# Shaping a nanobody against a rubrerythrin domain

The target is a rubrerythrin diiron-binding domain-containing protein from Nitrospinota, or possibly one domain of it.

Target sequence: MVVTNSELLELSIKIEREGQRFYSQLAKHVDDEKVGEFLKLMVKEEAAHEIHFKKLLETECDCGWENDEDLKRLVKENFQTDIFPPLEEILSQLPRFEGLEKAFDFAIEAENVAVEFYRILGKACTNFELKTNILLLEKAEMEHCKVVGTLKKRVLENLS

Starting nanobody (VHH) sequence: QVQLQESGGGLVQPGGSLRLSCTASESILSILLMGWYRQISGKERELVARIMGESGVTDYSDSVKGRFTITRDNTKNTVYLQMNSLKRGDTAVYYCNAIVFKGDDLVDIWGQGTQVTVSS

Computed backbone of the complex, before any changes:
């Protein structure tokens, strides 16, 4: 199976859109005003990433991605399913504390998948400027993991 | 602990410009969020502009959009607020704010404030 530049860009766009939808919805379910503000800022950040990838897709980016086993595995594992959880399903089936706990835990796992995706994408990239931008995206997603973990603790402590 | 040093305030005529600076004692890449709030006399402190430390994503209050620009210089650990087309209603004490991790907690750090006065 050969993975095209367009498929990788579309997967990148998908990841960023899923995050936007998830965090925008999560912001509606938390009462803590500071937590809500951070979630909305994360939505803006992911929207900026999506716009970047859309421009690369529209300009038929010469992205220089070499197909290797890690890249093929990553696409195969993530192309068929969403990496961010279906928030409303989680929250509708569980009590508030447990639903939010699970939602945050799944979000952290989704951010870890995004980190791995961008790490592999950056490693496979031969276009120097794009590689640099992807490594910055990897770091941004690592920061998202840390932020979401901190927000989880704050939200759950306020419910108990 | 992160400390913030503000500068750049002063007296300016309507339509004029000023640039505020806020220098952090630690790398601004390790700071989650930096920005400015202002306190107009007789009112509560309000958001002006903020910038995420890693991504550089910005957020502005509606009252300053198109007139104010927040930027950062990672090599100087400094965030700037360029204020153009200043109005009398922009007169306030401007406070730098940073949000940092302290262990597992998010903590607000505030500067001392710098006065901006727009008057003829």
């Amino acid at each position: 199976m050969v993975v095209t530049n367009s498929e990788l860009l579309e997967l990148s766009i998908k990841i960023e859109r899923e995050g936007q939808r998830f965090y925008s919805q999560l912001a509606k379910h938390v009462d803590d005003e500071k937590v809500g503000e951070f979630l909305k800022l994360m939505v803006k950040e992911e929207a900026a990433h999506e716009i970047h990838f859309k421009k690369l897709l529209e300009t038929e980016c010469d992205c220089g991605w070499e197909n290797d086993e890690d890249l093929k595995r990553l696409v195969k594992e993530n192309f068929q399913t969403d990496i961010f959880p279906p928030l409303e399903e989680i929250l509708s089936q569980l009590p508030r504390f447990e639903g939010l706990e699970k939602a945050f835990d799944f979000a952290i796992e989704a951010e870890n998948v995004a980190v791995e995706f961008y790490r592999i994408l950056g490693k496979a990239c031969t276009n120097f400027e794009l590689k640099t931008n992807i490594l910055l995206l990897e770091k941004a997603e690592m920061e998202h993991c840390k932020v979401v973990g901190t927000l989880k603790k704050r939200v759950l402590e306020n419910l108990s | 602990q992160v400390q913030l040093q503000e500068s750049g305030g002063g007296l300016v005529q309507p339509g004029g410009s000023l640039r505020l600076s806020c220098t952090a004692s630690e790398s601004i890449l390790s700071i989650l969020l930096m920005g400015w709030y202002r306190q107009i006399s007789g009112k509560e402190r309000e958001l002006v502009a903020r910038i995420m430390g890693e991504s550089g994503v910005t957020d502005y209050s509606d009252s300053v959009k198109g007139r104010f620009t927040i930027t950062r210089d990672n090599t100087k650990n400094t965030v700037y607020l360029q204020m153009n087309s200043l109005k009398r209603g922009d007169t306030a004490v401007y406070y730098c704010n940073a949000i940092v991790f302290k262990g597992d907690d998010l903590v607000d750090i505030w500067g001392q404030g710098t006065q901006v006065t727009v008057s003829s």

The site is helical, with hydrophobic target residues such as Phe38, Leu41 and Val147 among lysines and glutamates. Numbering is sequential along each chain and follows no antibody scheme. Every structure and outcome here reflects how a predictive model sees the interface, and none is a laboratory measurement.

## 1. M52R/F101I

Met52 in the nanobody's CDR2 loop rests on target Leu41 and Glu45, while Phe101 in CDR3 lies against target Lys146 and Val147. What do arginine and isoleucine do in their places?

Prediction: The modelled interface improves, and this variant becomes the parent sequence, the base for further mutations. Arg52 forms salt bridges with target Glu45 and Glu143, and Ile101 keeps its predecessor's partners. The new bridges plausibly outweigh the loss of one between binder Glu54 and target Lys139, although this variant cannot separate the two mutations.

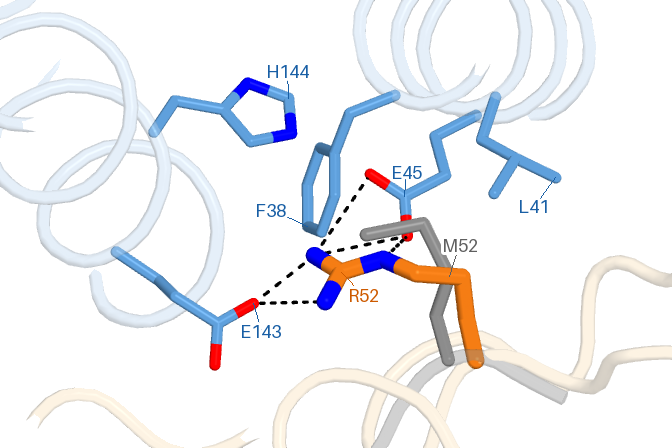
M52R near target Glu45 and Glu143, with the old side chain gray, the new one orange and target residues blue. The close-ups each come from a single predicted structure, whose polar contacts are dashed; the text goes by what most predictions agree on, which may be fewer bonds.

## 2. R52M

Arg52 spans target Glu45 and Glu143. What if methionine returns while Ile101 stays?

Prediction: The reversal is predicted to diminish binding, so arginine remains. Met52 touches target Leu41 but cannot pair with either glutamate, which suggests that the positive charge makes its own contribution.

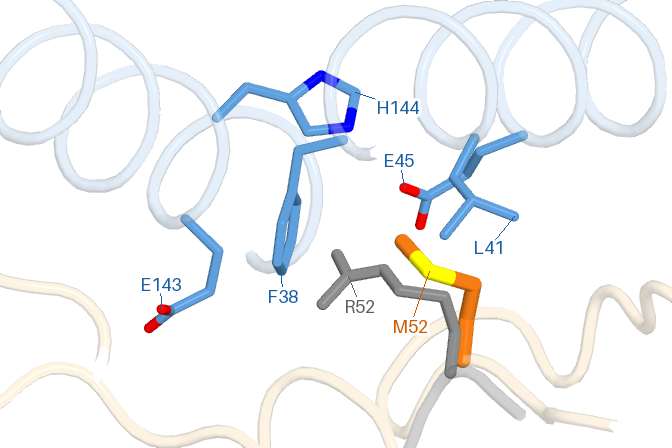
R52M beside target Leu41, Glu45 and Glu143.

## 3. D104G

Asp104 in CDR3 pairs with target Lys153 in the starting design, but in the parent sequence only grazes it and Thr150. Does removing the side chain matter?

Prediction: The modelled interface improves, and D104G is carried forward. Gly104 itself makes little contact, but the backbone of neighbouring Gly103 now hydrogen-bonds to target Lys153. Binder Leu106 settles against target Lys34 and Phe38, while Ile101 leaves target Val147. The loop probably finds a better fit without the aspartate.

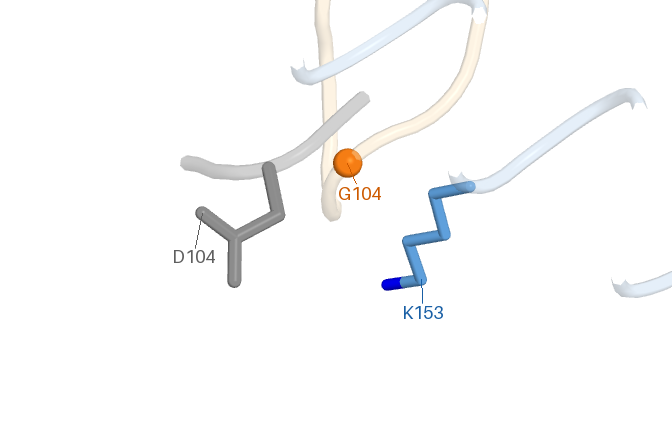
D104G beside target Lys153.

## 4. E54H

Glu54 in CDR2 lies against target Lys139 and Glu143, putting two negative charges close together. How does histidine compare?

Prediction: It is predicted to diminish binding and is set aside. His54 keeps both partners and adds target Ala140, so the contacts do not explain the decline. Removing the like charge is apparently not enough.

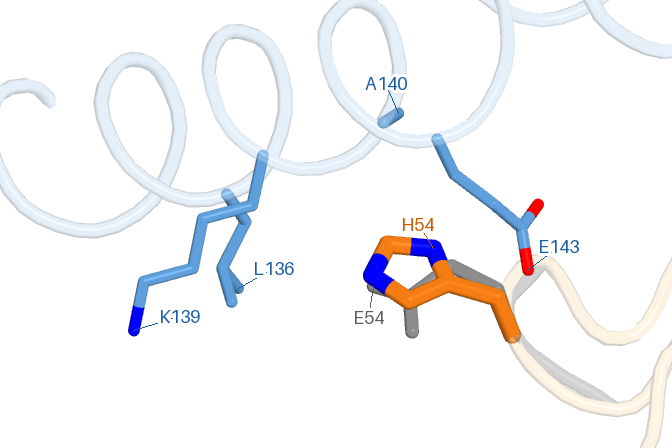
E54H with target Lys139, Ala140 and Glu143.

## 5. L33F

Leu33 in CDR1 sits on target Phe38 and Leu41. How does this hydrophobic patch respond to an aromatic ring?

Prediction: The modelled interface deteriorates sharply, and leucine stays. Phe33 touches the same pair, but binder Ile99 loses contact with target Lys34. The larger, stiffer side chain may crowd its neighbours, a cost that a new salt bridge from binder Asp105 to target Lys153 does not seem to repay.

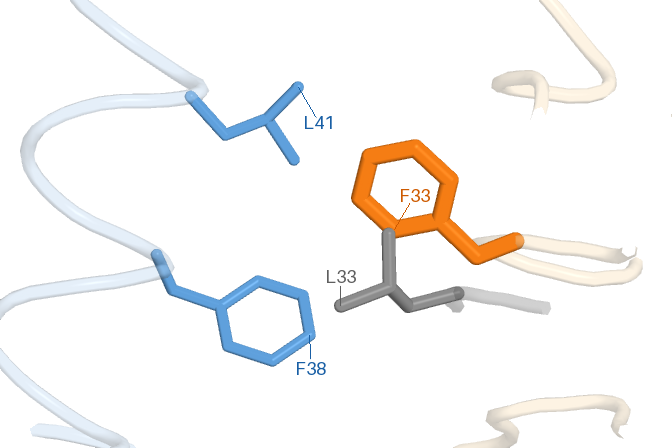
L33F against target Phe38 and Leu41.

## 6. S55G/I99Y/I101V

Ser55 in CDR2 hydrogen-bonds to target Glu45. In CDR3, Ile99 touches target Lys34 and Phe38, and Ile101 touches target Lys146 and Thr150. What follows from putting in glycine, tyrosine and valine?

Prediction: Together they are predicted to diminish binding greatly, and none is kept. The nanobody can no longer be placed reliably on the target. A lost hydrogen bond or a bulky tyrosine beside target Phe38 could contribute, but no mutation can be singled out.

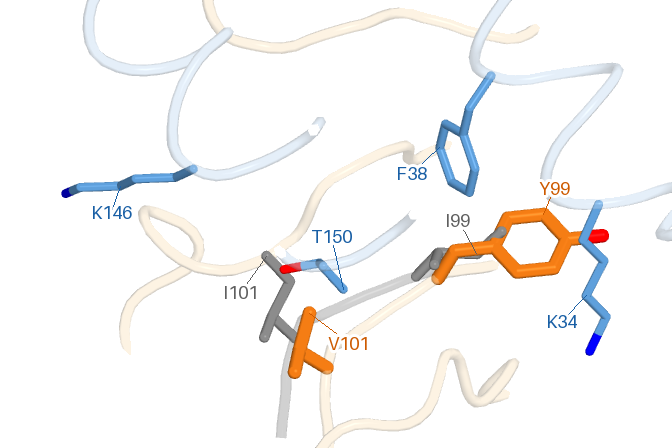
I99Y and I101V with target Lys34, Phe38, Lys146 and Thr150.

## 7. E54L

Binder Glu54 still rests against target Lys139 and the like-charged Glu143. What does leucine do here?

Prediction: Leucine is predicted to boost binding and joins the parent sequence. It keeps both contacts without the repulsion. Binder Leu32 now reaches target Glu143, and binder Asp105 pairs with target Lys153, though close to target Glu157. Since histidine also removes the negative charge, the benefit probably involves a nonpolar surface lying along the carbon stems of lysine and glutamate.

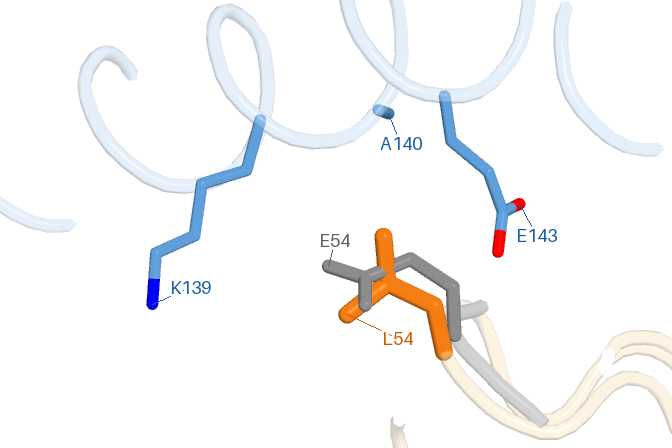
E54L with target Lys139, Ala140 and Glu143.

## 8. L32V/L106Y

Leu32 in CDR1 touches target Phe38, Glu143 and Val147, while Leu106 in CDR3 meets target Lys34, Phe38 and Thr150. What if the first shrinks to valine and the second grows to tyrosine?

Prediction: The modelled interface deteriorates severely, leaving no trustworthy arrangement, so both leucines stay. Valine may fall short or tyrosine may crowd target Phe38, and either could upset the packing.

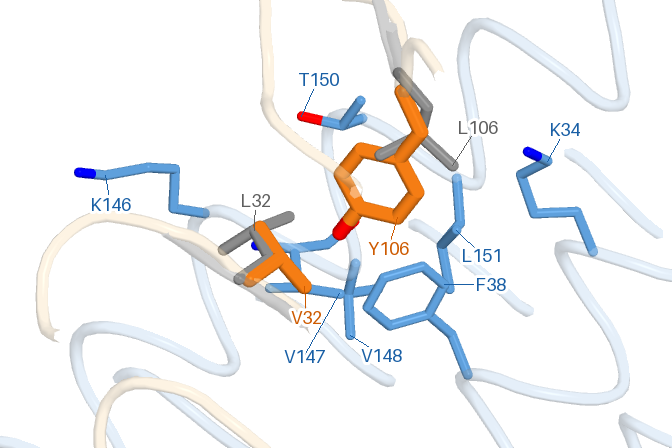
L32V/L106Y laid onto the parent's pose, near target Lys34, Phe38, Val147 and Thr150.

## 9. L33A/I99V/D105S

Leu33 contacts target Phe38 and Leu41, and Ile99 contacts target Lys34 and Phe38. Asp105 in CDR3 pairs with target Lys153 but sits near target Glu157. How do three smaller side chains fare?

Prediction: The modelled interface improves, and all three are adopted. Ala33 and Val99 each retain only target Phe38, while binder Arg50 gains contact with target Phe38 and Leu41. Ser105 hydrogen-bonds to target Lys153 with no charge to repel Glu157. Extra room and relieved repulsion are both plausible causes, and their shares are unknown.

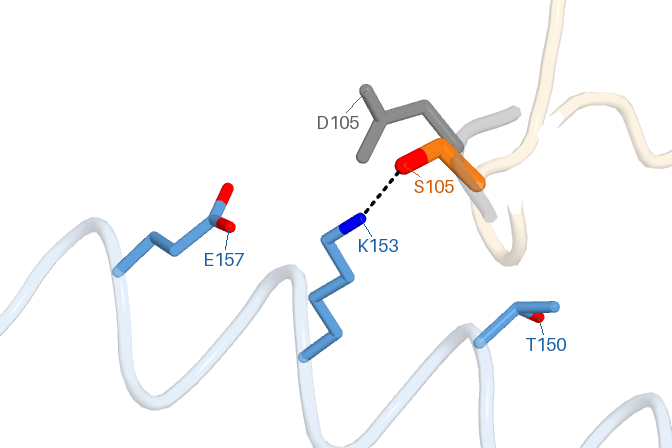
D105S with target Thr150, Lys153 and Glu157.

## 10. A33F/I101S

Ala33 touches target Phe38, and Ile101 lies on target Lys146 and Thr150. What comes of phenylalanine at the first position and serine at the second?

Prediction: The pair is predicted to diminish binding steeply and is dropped, with no dependable placement to inspect. Crowding at position 33 would agree with L33F, but serine also gives up nonpolar surface.

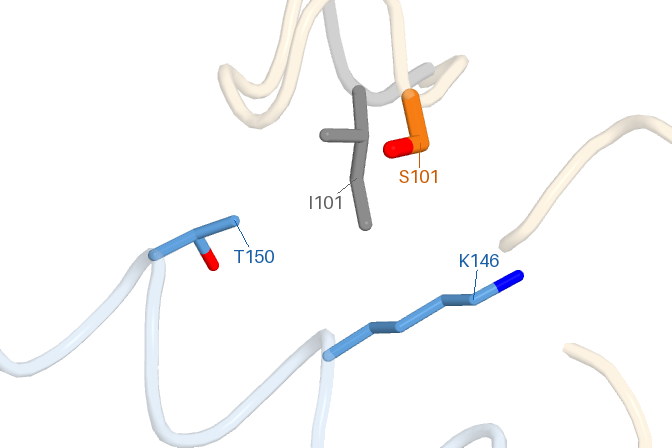
I101S laid onto the parent's pose, beside target Lys146 and Thr150.

## 11. R52Y

Arg52 now lies along target Phe38 and Leu41 while bridging Glu45 and Glu143. What does tyrosine make of this mixed environment?

Prediction: The modelled interface deteriorates greatly, so arginine stays. Tyr52 preserves the hydrophobic contacts but forms neither salt bridge, and binder Arg50 loses its hold on target Phe38 and Leu41. As with methionine, packing alone seems unable to replace the charge.

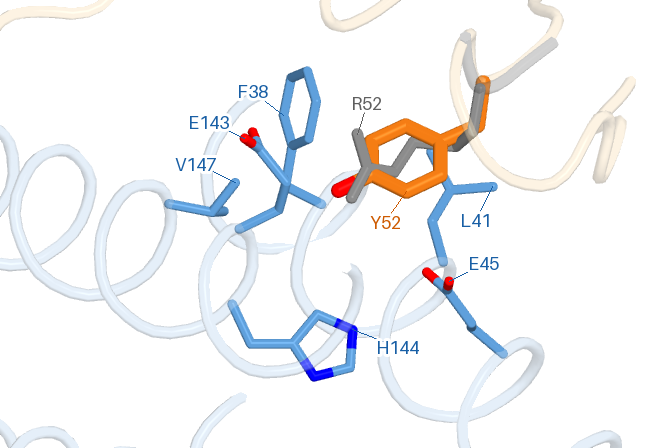
R52Y among target Phe38, Leu41, Glu45 and Glu143.

## 12. L54I/D108N

Leu54 covers target Lys139, Ala140 and Glu143, and Asp108 in CDR3 forms a salt bridge with target Lys34. What happens when each becomes a close chemical relative?

Prediction: This variant is predicted to diminish binding severely and is discarded. No convincing pose emerges. Asparagine cannot make the salt bridge, and isoleucine branches nearer the backbone, so either mutation might be responsible.

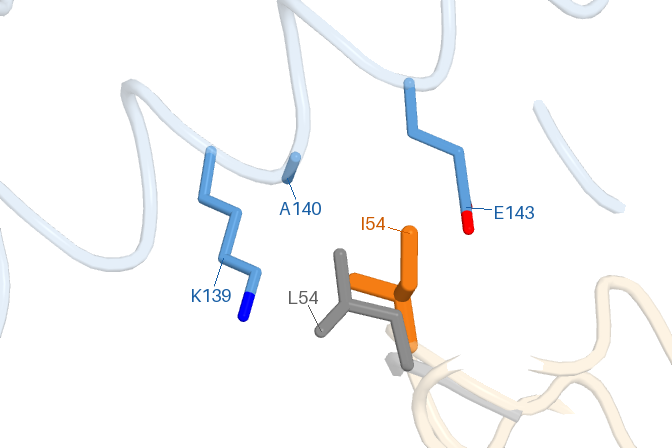
L54I laid onto the parent's pose, with target Lys139, Ala140 and Glu143.

## 13. D59S

Asp59 in CDR2 forms a salt bridge with target Lys44. What changes with a neutral serine?

Prediction: Predicted binding holds about steady, and the parent sequence is retained. Ser59 hydrogen-bonds to target Glu37 instead, so one polar contact may compensate for the other.

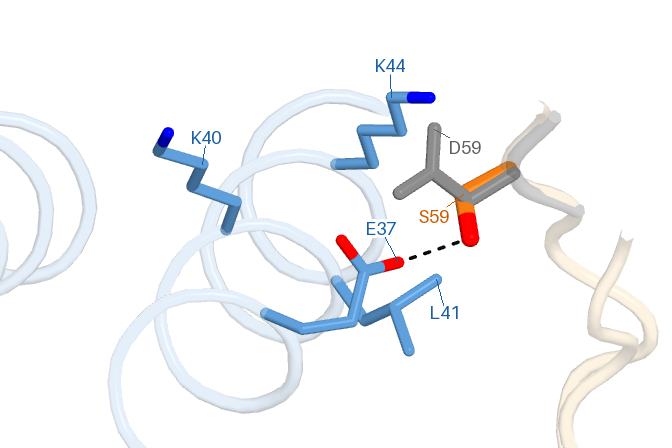
D59S near target Glu37 and Lys44.

## 14. R52I/G104L

Arg52 engages target Phe38, Leu41, Glu45 and Glu143, whereas Gly104 only brushes target Thr150 and Lys153. What if both become branched hydrophobic residues?

Prediction: The modelled interface deteriorates drastically, its geometry becomes uncertain, and neither mutation is kept. Losing arginine's bridges is a likely cause, given the other variants at 52, although leucine may also constrain CDR3.

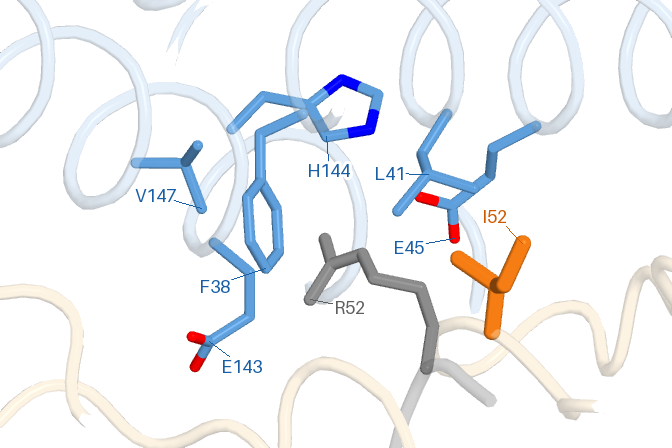
R52I among target Phe38, Leu41, Glu45 and Glu143.

## 15. L54F

Leu54 rests on target Lys139, Ala140 and Glu143. Does a larger nonpolar side chain make a difference?

Prediction: The modelled interface is about as good as before, and leucine remains. Phe54 touches target Lys139 and Ala140 but not Glu143, and binder Leu106 slips off target Phe38. Position 54 appears to accept more than one hydrophobic shape.

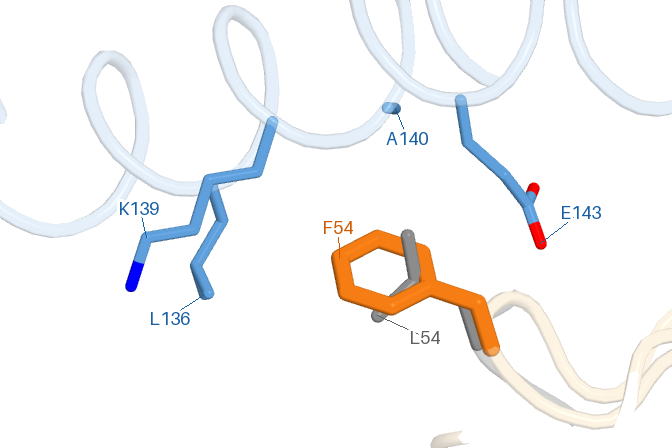
L54F with target Leu136, Lys139, Ala140 and Glu143.

## 16. G104N

Gly104 has only glancing contact with target Thr150 and Lys153. What does asparagine bring?

Prediction: Expected binding is essentially unchanged, so glycine stays. Asn104 is equally peripheral, and the backbone hydrogen bond from binder Gly103 to target Lys153 disappears. The earlier gain from D104G may therefore owe more to removing aspartate than to that bond or to glycine's flexibility.

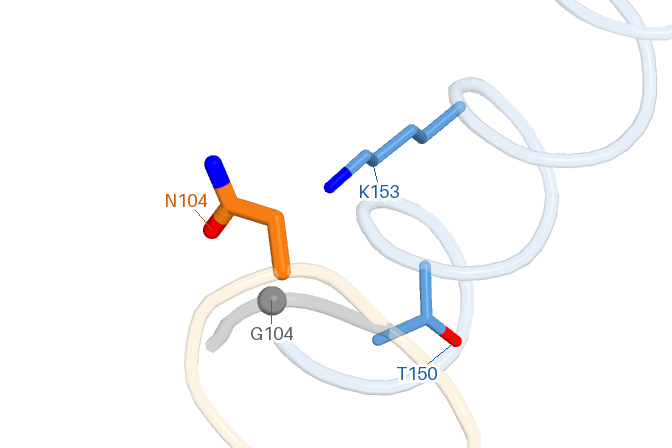
G104N near target Thr150 and Lys153.

## 17. R50L/S55H/D108E

Arg50 in CDR2 pairs with target Glu37 and leans on Phe38 and Leu41, close to the target's like-charged Lys34. Binder Ser55 hydrogen-bonds to target Glu45, and binder Asp108 pairs with target Lys34. How do leucine, histidine and glutamate compare?

Prediction: They are predicted to diminish binding markedly, and the parent sequence stands. Leu50 touches target Glu37 and Leu41 without a salt bridge, His55 bonds to target His49 instead of Glu45, and Glu108 keeps the bridge to target Lys34. Binder Leu54 shifts from target Lys139 and Glu143 to Leu136. CDR2 may be sliding as its polar anchors change, though no single mutation is isolated.

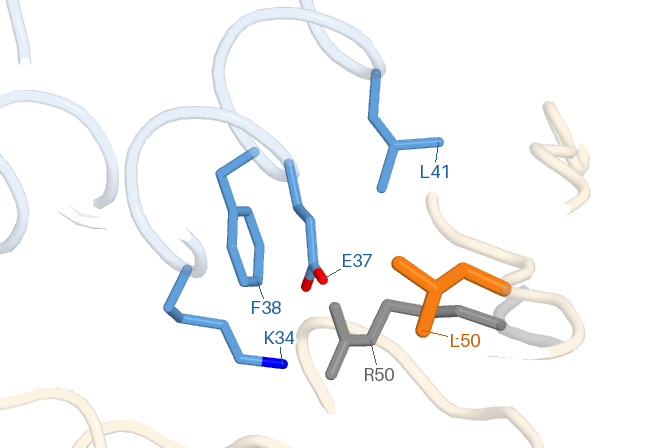
R50L with target Lys34, Glu37, Phe38 and Leu41.

## What this target wants

The best design is variant 9, which carries L33A/M52R/E54L/I99V/F101I/D104G/D105S. Its interface is modelled with confidence and is predicted to be far better than the starting one.

Final sequence: QVQLQESGGGLVQPGGSLRLSCTASESILSILAMGWYRQISGKERELVARIRGLSGVTDYSDSVKGRFTITRDNTKNTVYLQMNSLKRGDTAVYYCNAVVIKGGSLVDIWGQGTQVTVSS

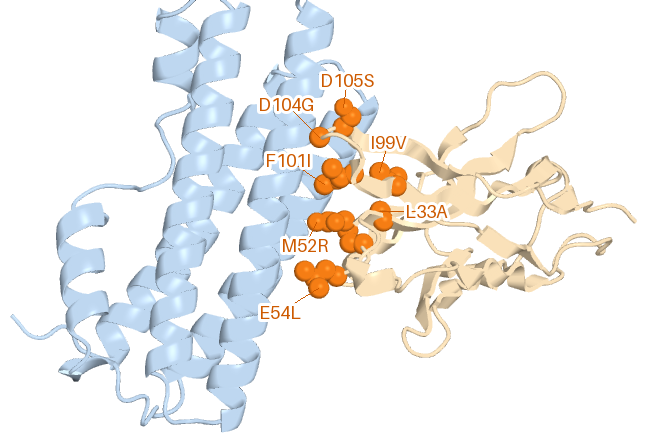
The final complex, with the target pale blue, the binder pale orange and side chains that differ from the start as orange spheres.

The predictions most clearly favor arginine at binder position 52, bridging target Glu45 and Glu143. They also favor leucine or phenylalanine at 54, against target Lys139 and Ala140, and glycine or asparagine over aspartate at 104.

Around target Phe38, the favored design uses aliphatic side chains at binder positions 32, 33, 99 and 106, while its Ile101 covers target Lys146 and Thr150. Polar contacts surround this core: binder Arg50, Ser55, Ser105 and Asp108 meet target Glu37, Glu45, Lys153 and Lys34, respectively. These four positions change only alongside others, so their individual worth is uncertain. Binder position 59 accepts aspartate or serine.

The predictions argue against losing the charge at 52, placing phenylalanine at 33 or using histidine at 54. More tentatively, they also discourage tyrosine at 99 or 106, where added bulk may crowd target Phe38.